A loop leucine, flanked by isoleucine and a second leucine, sits at the heart of this site on a GntR-family transcriptional regulator-like protein from Bacillales. The binder is a nanobody, whose variable loops are CDR1, CDR2 and CDR3.

Target sequence: MTMDFSRDKPIYSQLVDRICGDILKGQILLGDRLPSVREYAVETGVNVNTVQRVYKELEAMNITETKRGQGTFITTNEERIEGLRDDMKNKLAESFLTSIEALGFSKEEMLVVLKNKA

Starting nanobody: EVQLVESGGGLVQAGGSLRLFCAASGFTVSDYVVAWLRQAPGKRREWVALILTDGSTEYAKSVKDRFTISRDNAKNTVSLQMNSLKPEDTAIYFCAKTGPRGQAGKASWGQGTQVTVSS

The predicted pose of the binder on its target:
């Protein structure tokens, strides 16, 4: 599988976000074993060093755990996954607020815009 | 080809029980993580229960001690026993398995079975 990436963000960050999103949507199940770094690099067309960084970041976030000799697994900790959902929503909200303030838009006027787009 | 077919849904009074079944074809259920998820109208799909390849199980807090996931390797099925049902358990229930080769990837899904719990 070859993935398209935005040029606005590092590739590893986009991969982390995609894996987390797939977990939150139930496309990747809790307790799943991730492919090895080498396997994932082949499947995605992303170099091994970038994949290594992705896996290290996921583990630092407590979304995965590495079992020596067995591989890297998605946590079964439901509370962490609910926390991840909140973490990602808050990150997006903070980025959104920063962006609209830079353009001179009020939060209140943008809430109306969002409400109408839903 | 991989298929998952859910069955056993229906209408039940609060406090009652139902047993859901997930019939699998095209793969061996013991080789994959298999999960039950549910989606109520107007809500996001949420995780309910899972059974790992080693047979260990995990449950969402909202269903723990009321629901039991189990696996029948001879019939190649996974089931969900639902006891002490509440109106908030009303949802379409889906069976899902891990991606290719029992590794993380896009899960395969069934069509779902409706469970309706009346008060």
């Amino acid at each position: 599988m070859t993935m398209d990436f935005s040029r606005d963000k590092p590739i590893y960050s986009q991969l982390v976000d995609r894996i987390c999103g797939d977990i939150l949507k139930g496309q990747i199940l809790l307790g799943d074993r991730l492919p090895s770094v080498r396997e994932y690099a082949v499947e995605t067309g992303v170099n091994v060093n970038t994949v290594q960084r992705v896996y290290k970041e996921l583990e630092a976030m407590n979304i995965t755990e590495t079992k020596r000799g067995q591989g890297t697994f998605i946590t079964t900790n439901e509370e962490r996954i609910e926390g991840l959902r909140d973490d990602m929503k808050n990150k997006l909200a903070e980025s959104f607020l920063t962006s609209i303030e830079a353009l001179g838009f009020s939060k209140e006027e943008m809430l109306v815009v969002l409400k109408n787009k839903a | 080809e991989v298929q998952l077919v859910e069955s056993g849904g229906g209408l039940v009074q609060a406090g009652g029980s139902l047993r859901l079944f997930c019939a699998a074809s095209g793969f061996t259920v013991s080789d994959y993580v298999v999960a039950w998820l549910r989606q109520a109208p107007g809500k996001r799909r949420e995780w309910v229960a899972l059974i790992l390849t080693d047979g260990s199980t995990e449950y969402a807090k909202s269903v723990k001690d009321r629901f039991t996931i189990s696996r029948d390797n001879a019939k190649n099925t996974v089931s969900l026993q639902m006891n002490s049902l509440k109106p908030e358990d009303t949802a379409i229930y889906f069976c899902a398995k891990t991606g290719p080769r029992g590794q993380a990837g896009k899960a395969s899904w069934g069509q779902g079975t409706q469970v309706t719990v009346s008060s």

All structures and effects here come from comparing computer predictions, not from measurements. Numbering runs sequentially along each chain, without an antibody scheme. Each variant alters the parent sequence, the best nanobody so far, and replaces it only if it fares better.

## Variant 1

Problem: Binder Ala104 touches target Asp32 and Leu34 and shares a backbone hydrogen bond with target Arg33. What does Ala104 to Leu do?

Solution: Computed binding goes down. No reliable binding geometry emerges, so perhaps CDR3, as arranged here, cannot accommodate the larger side chain.

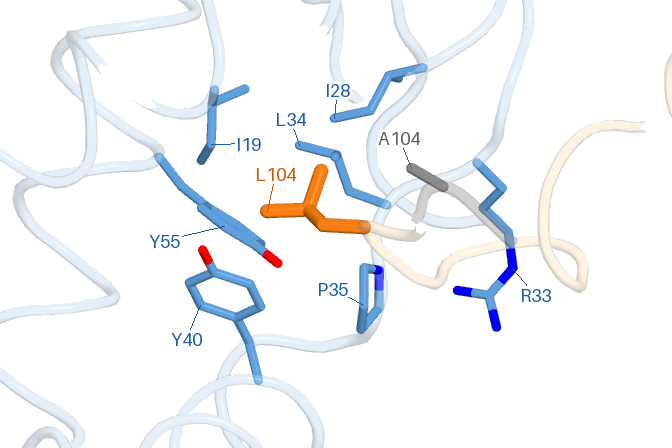
Ala104 to Leu is overlaid on the parent's pose, with the old side chain gray, the new one orange, and target residues, including Arg33 and Leu34, blue. These views use one predicted model apiece and draw its polar contacts as dashes; only those that persist from model to model count as bonds in the text.

## Variant 2

Problem: In CDR3, Gly102 grazes target Arg33, while Ala107 rests on target Leu29 and pairs backbones with target Gln27. How does Gly102 to Ser with Ala107 to Asn fare?

Solution: The pair is predicted to be deleterious. The nanobody's placement becomes uncertain, and neither substitution can be blamed separately.

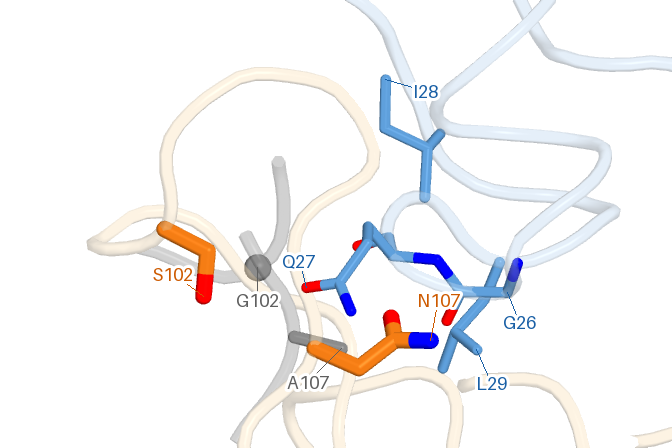
Gly102 to Ser and Ala107 to Asn are overlaid on the parent's pose near target Gln27 and Leu29.

## Variant 3

Problem: Val33 in CDR1 and Ala107 in CDR3 both contact target Leu29. What follows from Val33 to Asn plus Ala107 to His?

Solution: The modelled interaction gets weaker, with no dependable pose. More polar side chains may suit the leucine poorly, though their effects are not separated.

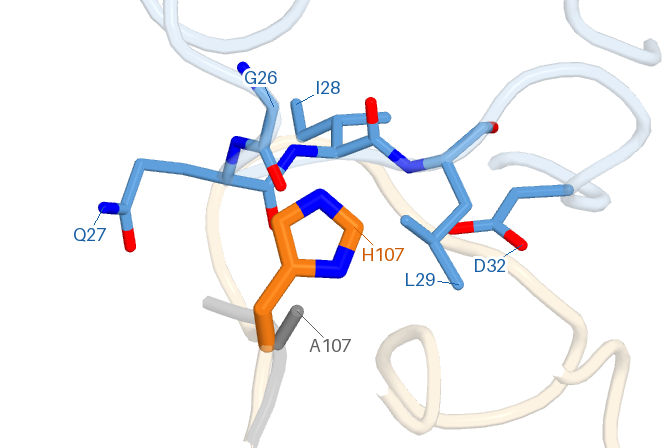
Ala107 to His is overlaid on the parent's pose beside target Gln27 and Leu29.

## Variant 4

Problem: Gly105 in CDR3 brushes target Gln27, Ile28 and Asp32. What is the effect of Gly105 to Val?

Solution: It is expected to reduce affinity. The complex is poorly defined, possibly because branched valine restricts a turn that glycine makes easily.

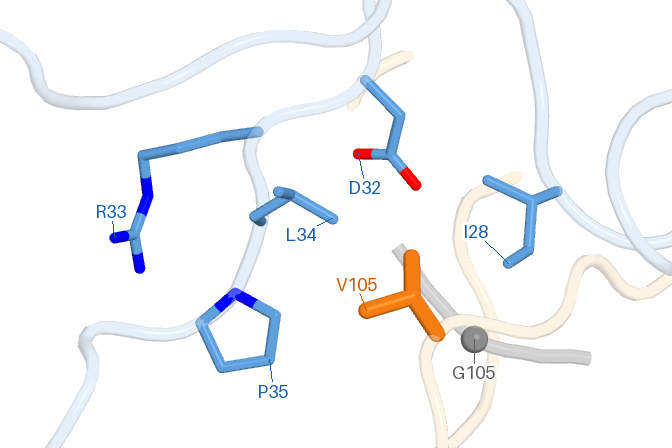
Gly105 to Val appears with target Ile28 and Asp32.

## Variant 5

Problem: Binder Gly105 and Ala107 lie along the target loop around Gln27. What about Gly105 to Tyr with Ala107 to Glu?

Solution: This variant is predicted to bind more weakly and finds no convincing pose. Either enlargement could crowd the target loop.

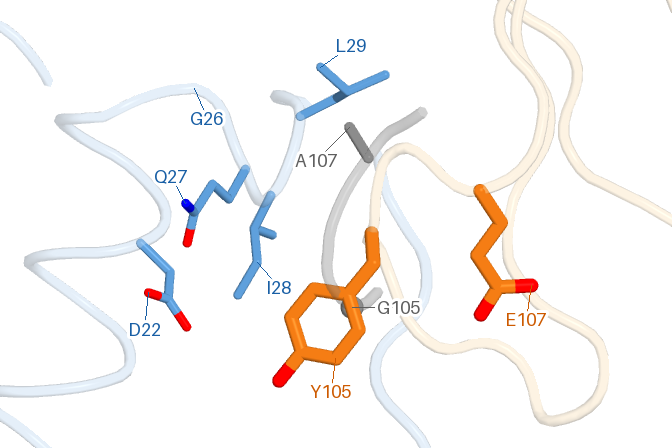
Gly105 to Tyr and Ala107 to Glu appear with target Gln27, Ile28 and Leu29.

## Variant 6

Problem: Gln103 in CDR3 leans on target Arg33. How does Gln103 to Lys affect the interaction?

Solution: Computed binding drops. Repulsion between lysine and arginine is plausible, but there is no trustworthy structure to check.

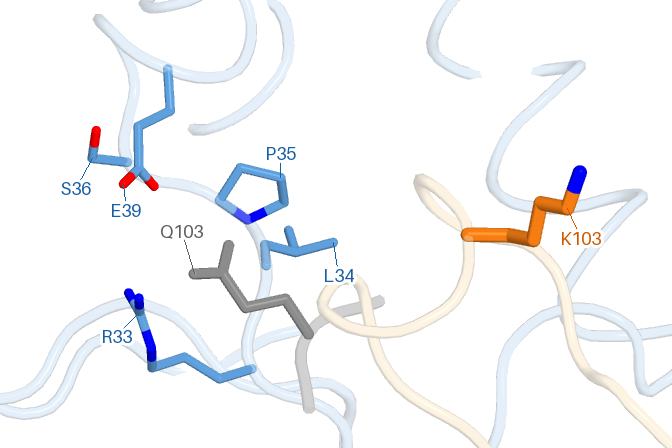
Gln103 to Lys is overlaid on the parent's pose near target Arg33 and Glu39.

## Variant 7

Problem: Glu58 in CDR2 lies against target Thr76. What does Glu58 to Thr bring?

Solution: The modelled interaction weakens, and the pose becomes doubtful. Threonine may be too short to maintain the contact.

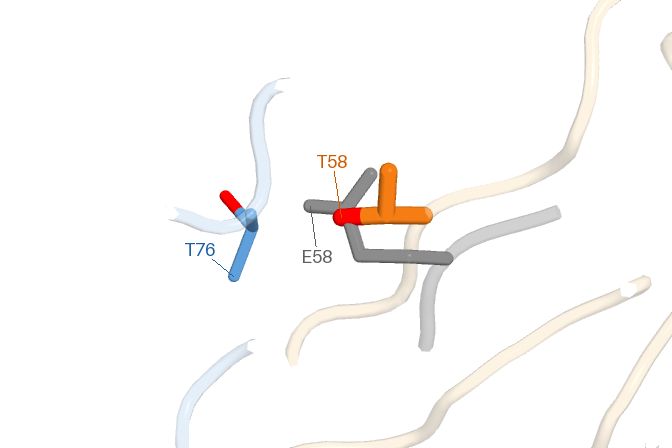
Glu58 to Thr appears beside target Thr76.

## Variant 8

Problem: Ser56 in CDR2 has no consistent partner, while binder Gln103 meets target Arg33. What happens with Ser56 to Gly plus Gln103 to Lys?

Solution: The combination is expected to reduce affinity. No clear pose forms, as with Lys103 alone, so that substitution may suffice to explain it.

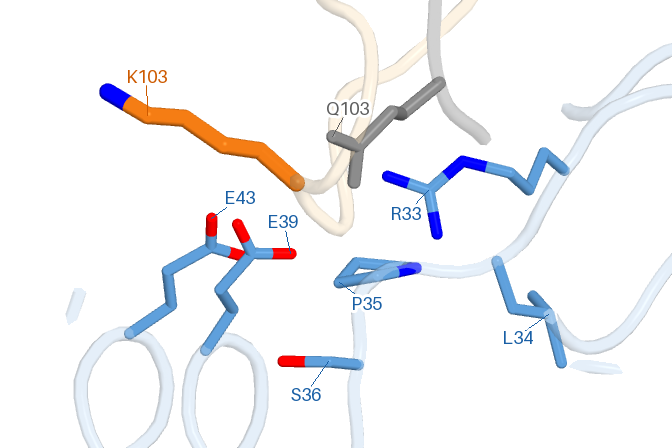
Gln103 to Lys is overlaid on the parent's pose near target Arg33, Glu39 and Glu43.

## Variant 9

Problem: Thr98 in CDR3 sits against target Leu29 and Asp32. How does Thr98 to Pro fare?

Solution: It is predicted to be deleterious, leaving the docking unresolved. Proline constrains the backbone and lacks an amide hydrogen, which may distort the base of CDR3.

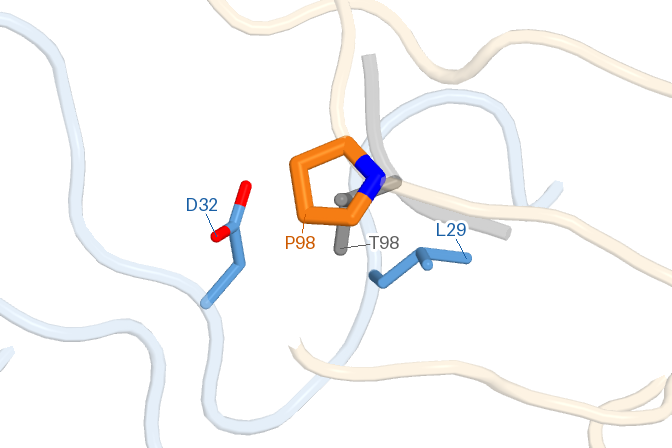
Thr98 to Pro appears with target Leu29 and Asp32.

## Variant 10

Problem: Binder Thr98 still contacts target Leu29 and Asp32. What about Thr98 to Ser?

Solution: Computed binding goes up, and Ser98 enters the parent sequence. It keeps only the Asp32 contact, while binder Ala96 replaces binder Ala35 against target Leu29. Binder Ala104 gains target Pro35 but loses its contact with target Leu34 and its hydrogen bond to target Arg33. Removing a methyl group apparently lets CDR3 settle differently.

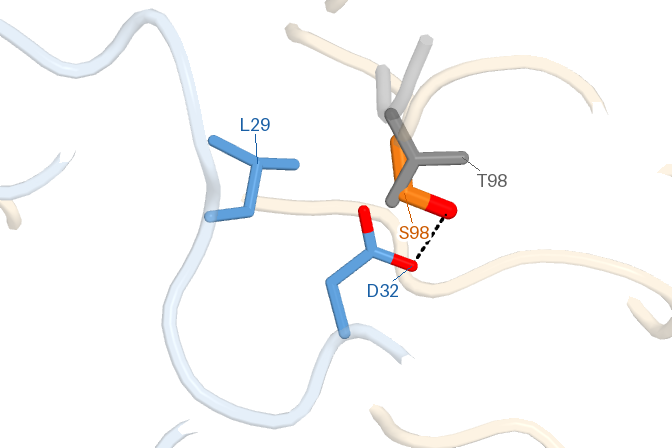
Thr98 to Ser appears with target Leu29 and Asp32.

## Variant 11

Problem: Binder Ala107 nestles against target Gln27 and Leu29, hydrogen bonding to the former's backbone. What does Ala107 to Gln do?

Solution: The variant is predicted to bind more weakly, with no secure placement. A longer side chain probably fits badly where the backbones meet.

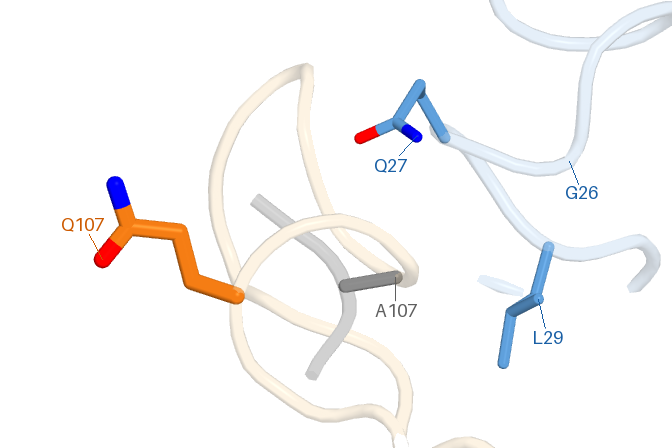
Ala107 to Gln is overlaid on the parent's pose beside target Gln27 and Leu29.

## Variant 12

Problem: Binder Glu58 touches target Thr76. What is the effect of Glu58 to Lys?

Solution: It is expected to enhance affinity, and Lys58 is kept. The contacts are unchanged and do not explain why. Lysine may offer the reach threonine lacks, plus a charge suited to target Glu78 and Glu79.

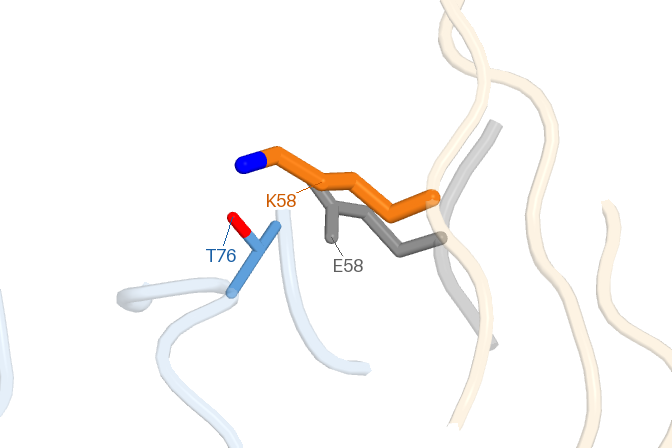
Glu58 to Lys appears beside target Thr76.

## Variant 13

Problem: Binder Gly105 now skims target Gln27 and Ile28. What follows from Gly105 to Ser?

Solution: Computed binding goes down. Serine finds no lasting partner. Binder Lys106 gains a salt bridge to target Asp22, but hydrogen bonds from binder Lys106 and Trp109 to target Gln27 and Gly26, respectively, disappear, suggesting a displaced CDR3.

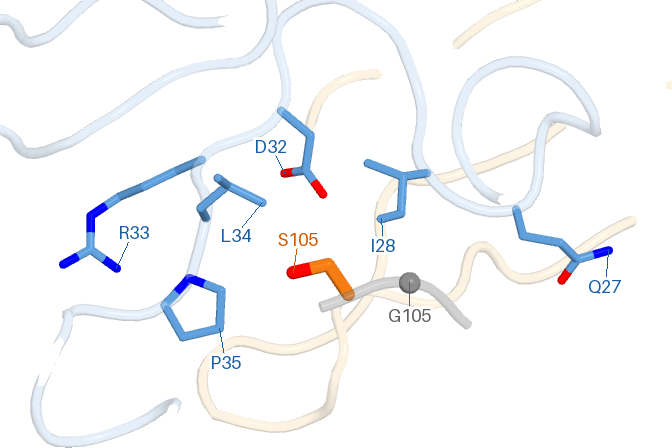
Gly105 to Ser appears with target Gln27, Ile28 and Asp32.

## Variant 14

Problem: With binder Gly105 lightly touching target Gln27 and Ile28, how does Gly105 to Ala fare?

Solution: The modelled interaction gets weaker. Alanine makes no stable contact, the same hydrogen bonds give way to the same salt bridge, and binder Ala104 leaves target Pro35. Even a methyl group seems to disturb this turn.

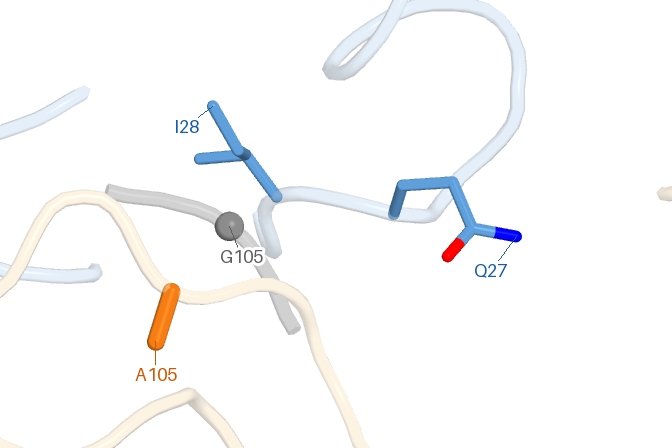
Gly105 to Ala appears with target Gln27 and Ile28.

## Variant 15

Problem: Tyr59 in CDR2 grazes target Glu78. Binder Ala104 now contacts target Pro35 and Tyr40, its backbone hydrogen bonding to target Glu43. What do Tyr59 to Asn and Ala104 to Leu do together?

Solution: The variant is predicted to bind more tightly, and both substitutions carry forward. Asn59 has no steady partner. Leu104 keeps alanine's contacts and adds target Ile19 and Ile28. Binder Lys58 gains a hydrogen bond to the backbone of target Thr76, and binder Gln103 meets target Glu43. Binder Arg101 no longer sits near the like-charged target Arg33.

Filling a hydrophobic pocket is a likely reason, but neither substitution is isolated here. Leucine alone lowers computed binding in variant 1, so it may depend on the CDR3 arrangement seen with Ser98, or on Lys58 or Asn59.

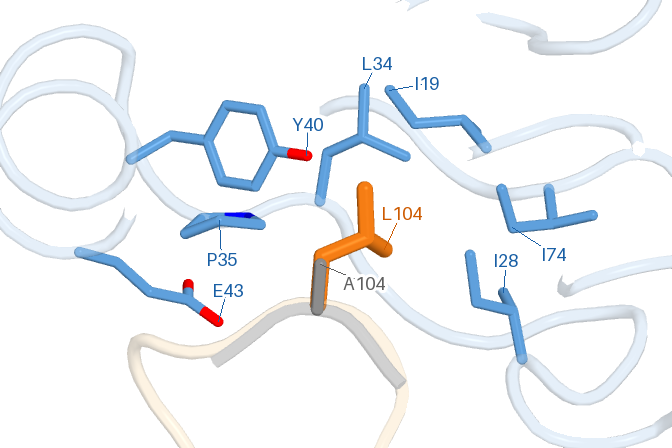
Ala104 to Leu appears among target Ile19, Ile28, Pro35 and Tyr40.

## Variant 16

Problem: Binder Ala107 still lies against target Gln27 and Leu29. What happens with Ala107 to Gly?

Solution: The substitution is predicted to be deleterious. Glycine holds neither contact nor the backbone bond, and binder Leu104, Lys106 and Trp109 also lose hydrogen bonds to the target. Alanine's methyl probably steadies a stretch with little room for anything larger.

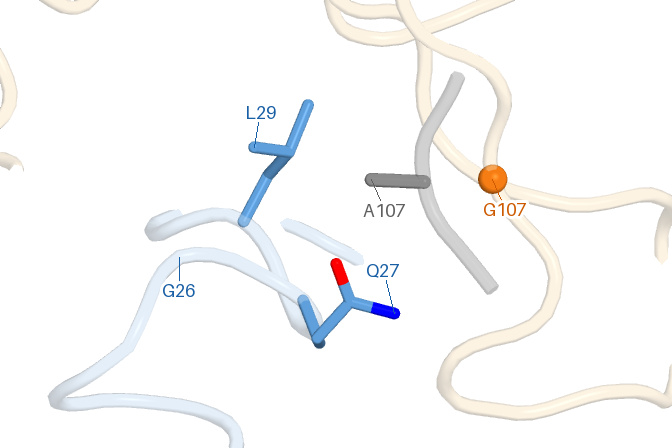
Ala107 to Gly appears with target Gly26, Gln27 and Leu29.

## Variant 17

Problem: Binder Gly105, now following Leu104, brushes target Gln27, Ile28 and Asp32. What does Gly105 to Ala do in this setting?

Solution: Computed binding goes down sharply. Alanine keeps those light contacts, and binder Leu104 and Lys106 gain packing against target Leu34 and Gln27, respectively. However, both lose their backbone hydrogen bonds to the target, and binder Ala107 loses its packing against target Gln27. Glycine's flexibility may be what aligns these neighbors.

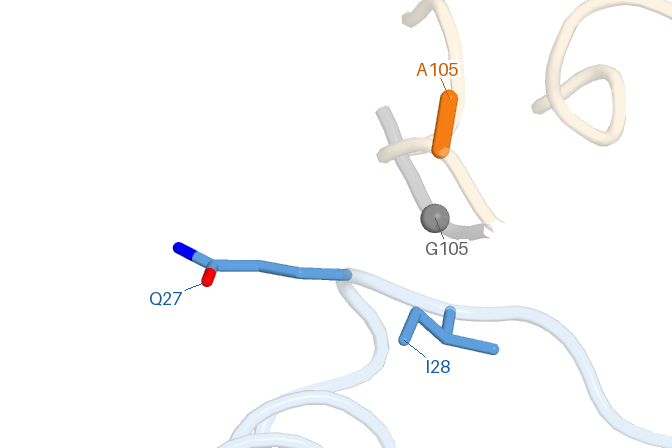
Gly105 to Ala appears beside target Gln27 and Ile28.

## Variant 18

Problem: Binder Ser98 rests on target Asp32. How does Ser98 to Gly fare?

Solution: It is expected to reduce affinity. Glycine only skims target Leu29 and Asp32. Binder Leu50 gains contact with target Leu30 and binder Gly99 a backbone hydrogen bond to target Asp32, but binder Arg101 again approaches target Arg33. Serine seems to balance threonine's bulk against glycine's looseness.

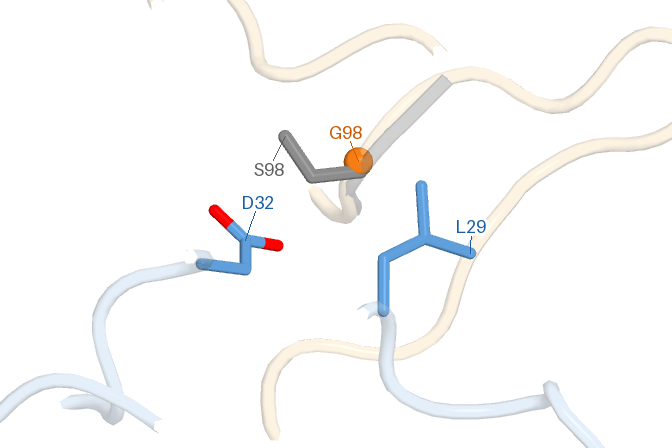
Ser98 to Gly appears with target Leu29 and Asp32.

## What the target wants

The best design combines Glu58 to Lys, Tyr59 to Asn, Thr98 to Ser and Ala104 to Leu. It is predicted to bind far more tightly than the start, with a confidently modelled interface.

Final nanobody: EVQLVESGGGLVQAGGSLRLFCAASGFTVSDYVVAWLRQAPGKRREWVALILTDGSTKNAKSVKDRFTISRDNAKNTVSLQMNSLKPEDTAIYFCAKSGPRGQLGKASWGQGTQVTVSS

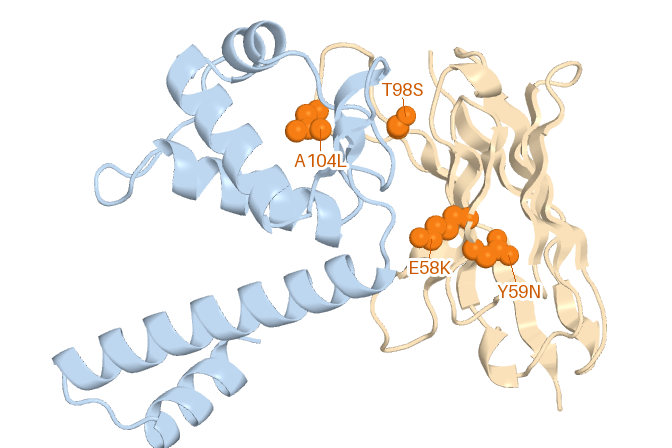
The final complex shows the target in pale blue and the binder in pale orange, with side chains that differ from the start as orange spheres.

The predictions favor a CDR3 that hugs the target loop from Gly26 to Asp32. Binder Lys106, Ala107 and Trp109 hydrogen bond to its backbone, while binder Ala96 and Ala107 cover target Leu29. The preferred binder residues are small, polar serine at 98, glycine at 105 and alanine at 107. Alongside the other retained substitutions, leucine at 104 fills the pocket of target Ile19, Ile28, Pro35 and Tyr40.

Beyond CDR3, the predictions favor long, positive lysine at 58 against target Thr76. The nanobody framework, never varied here, places Trp47 on target Leu30 and Glu78, while its Arg44 and Lys61 form salt bridges with target Glu82 and Glu79, respectively.

In the binder, the predictions argue against every replacement tried at 105 or 107, proline or glycine at 98, lysine at 103 and threonine at 58. They also disfavor gaining a side-chain contact at the cost of hydrogen bonds to the target loop's backbone.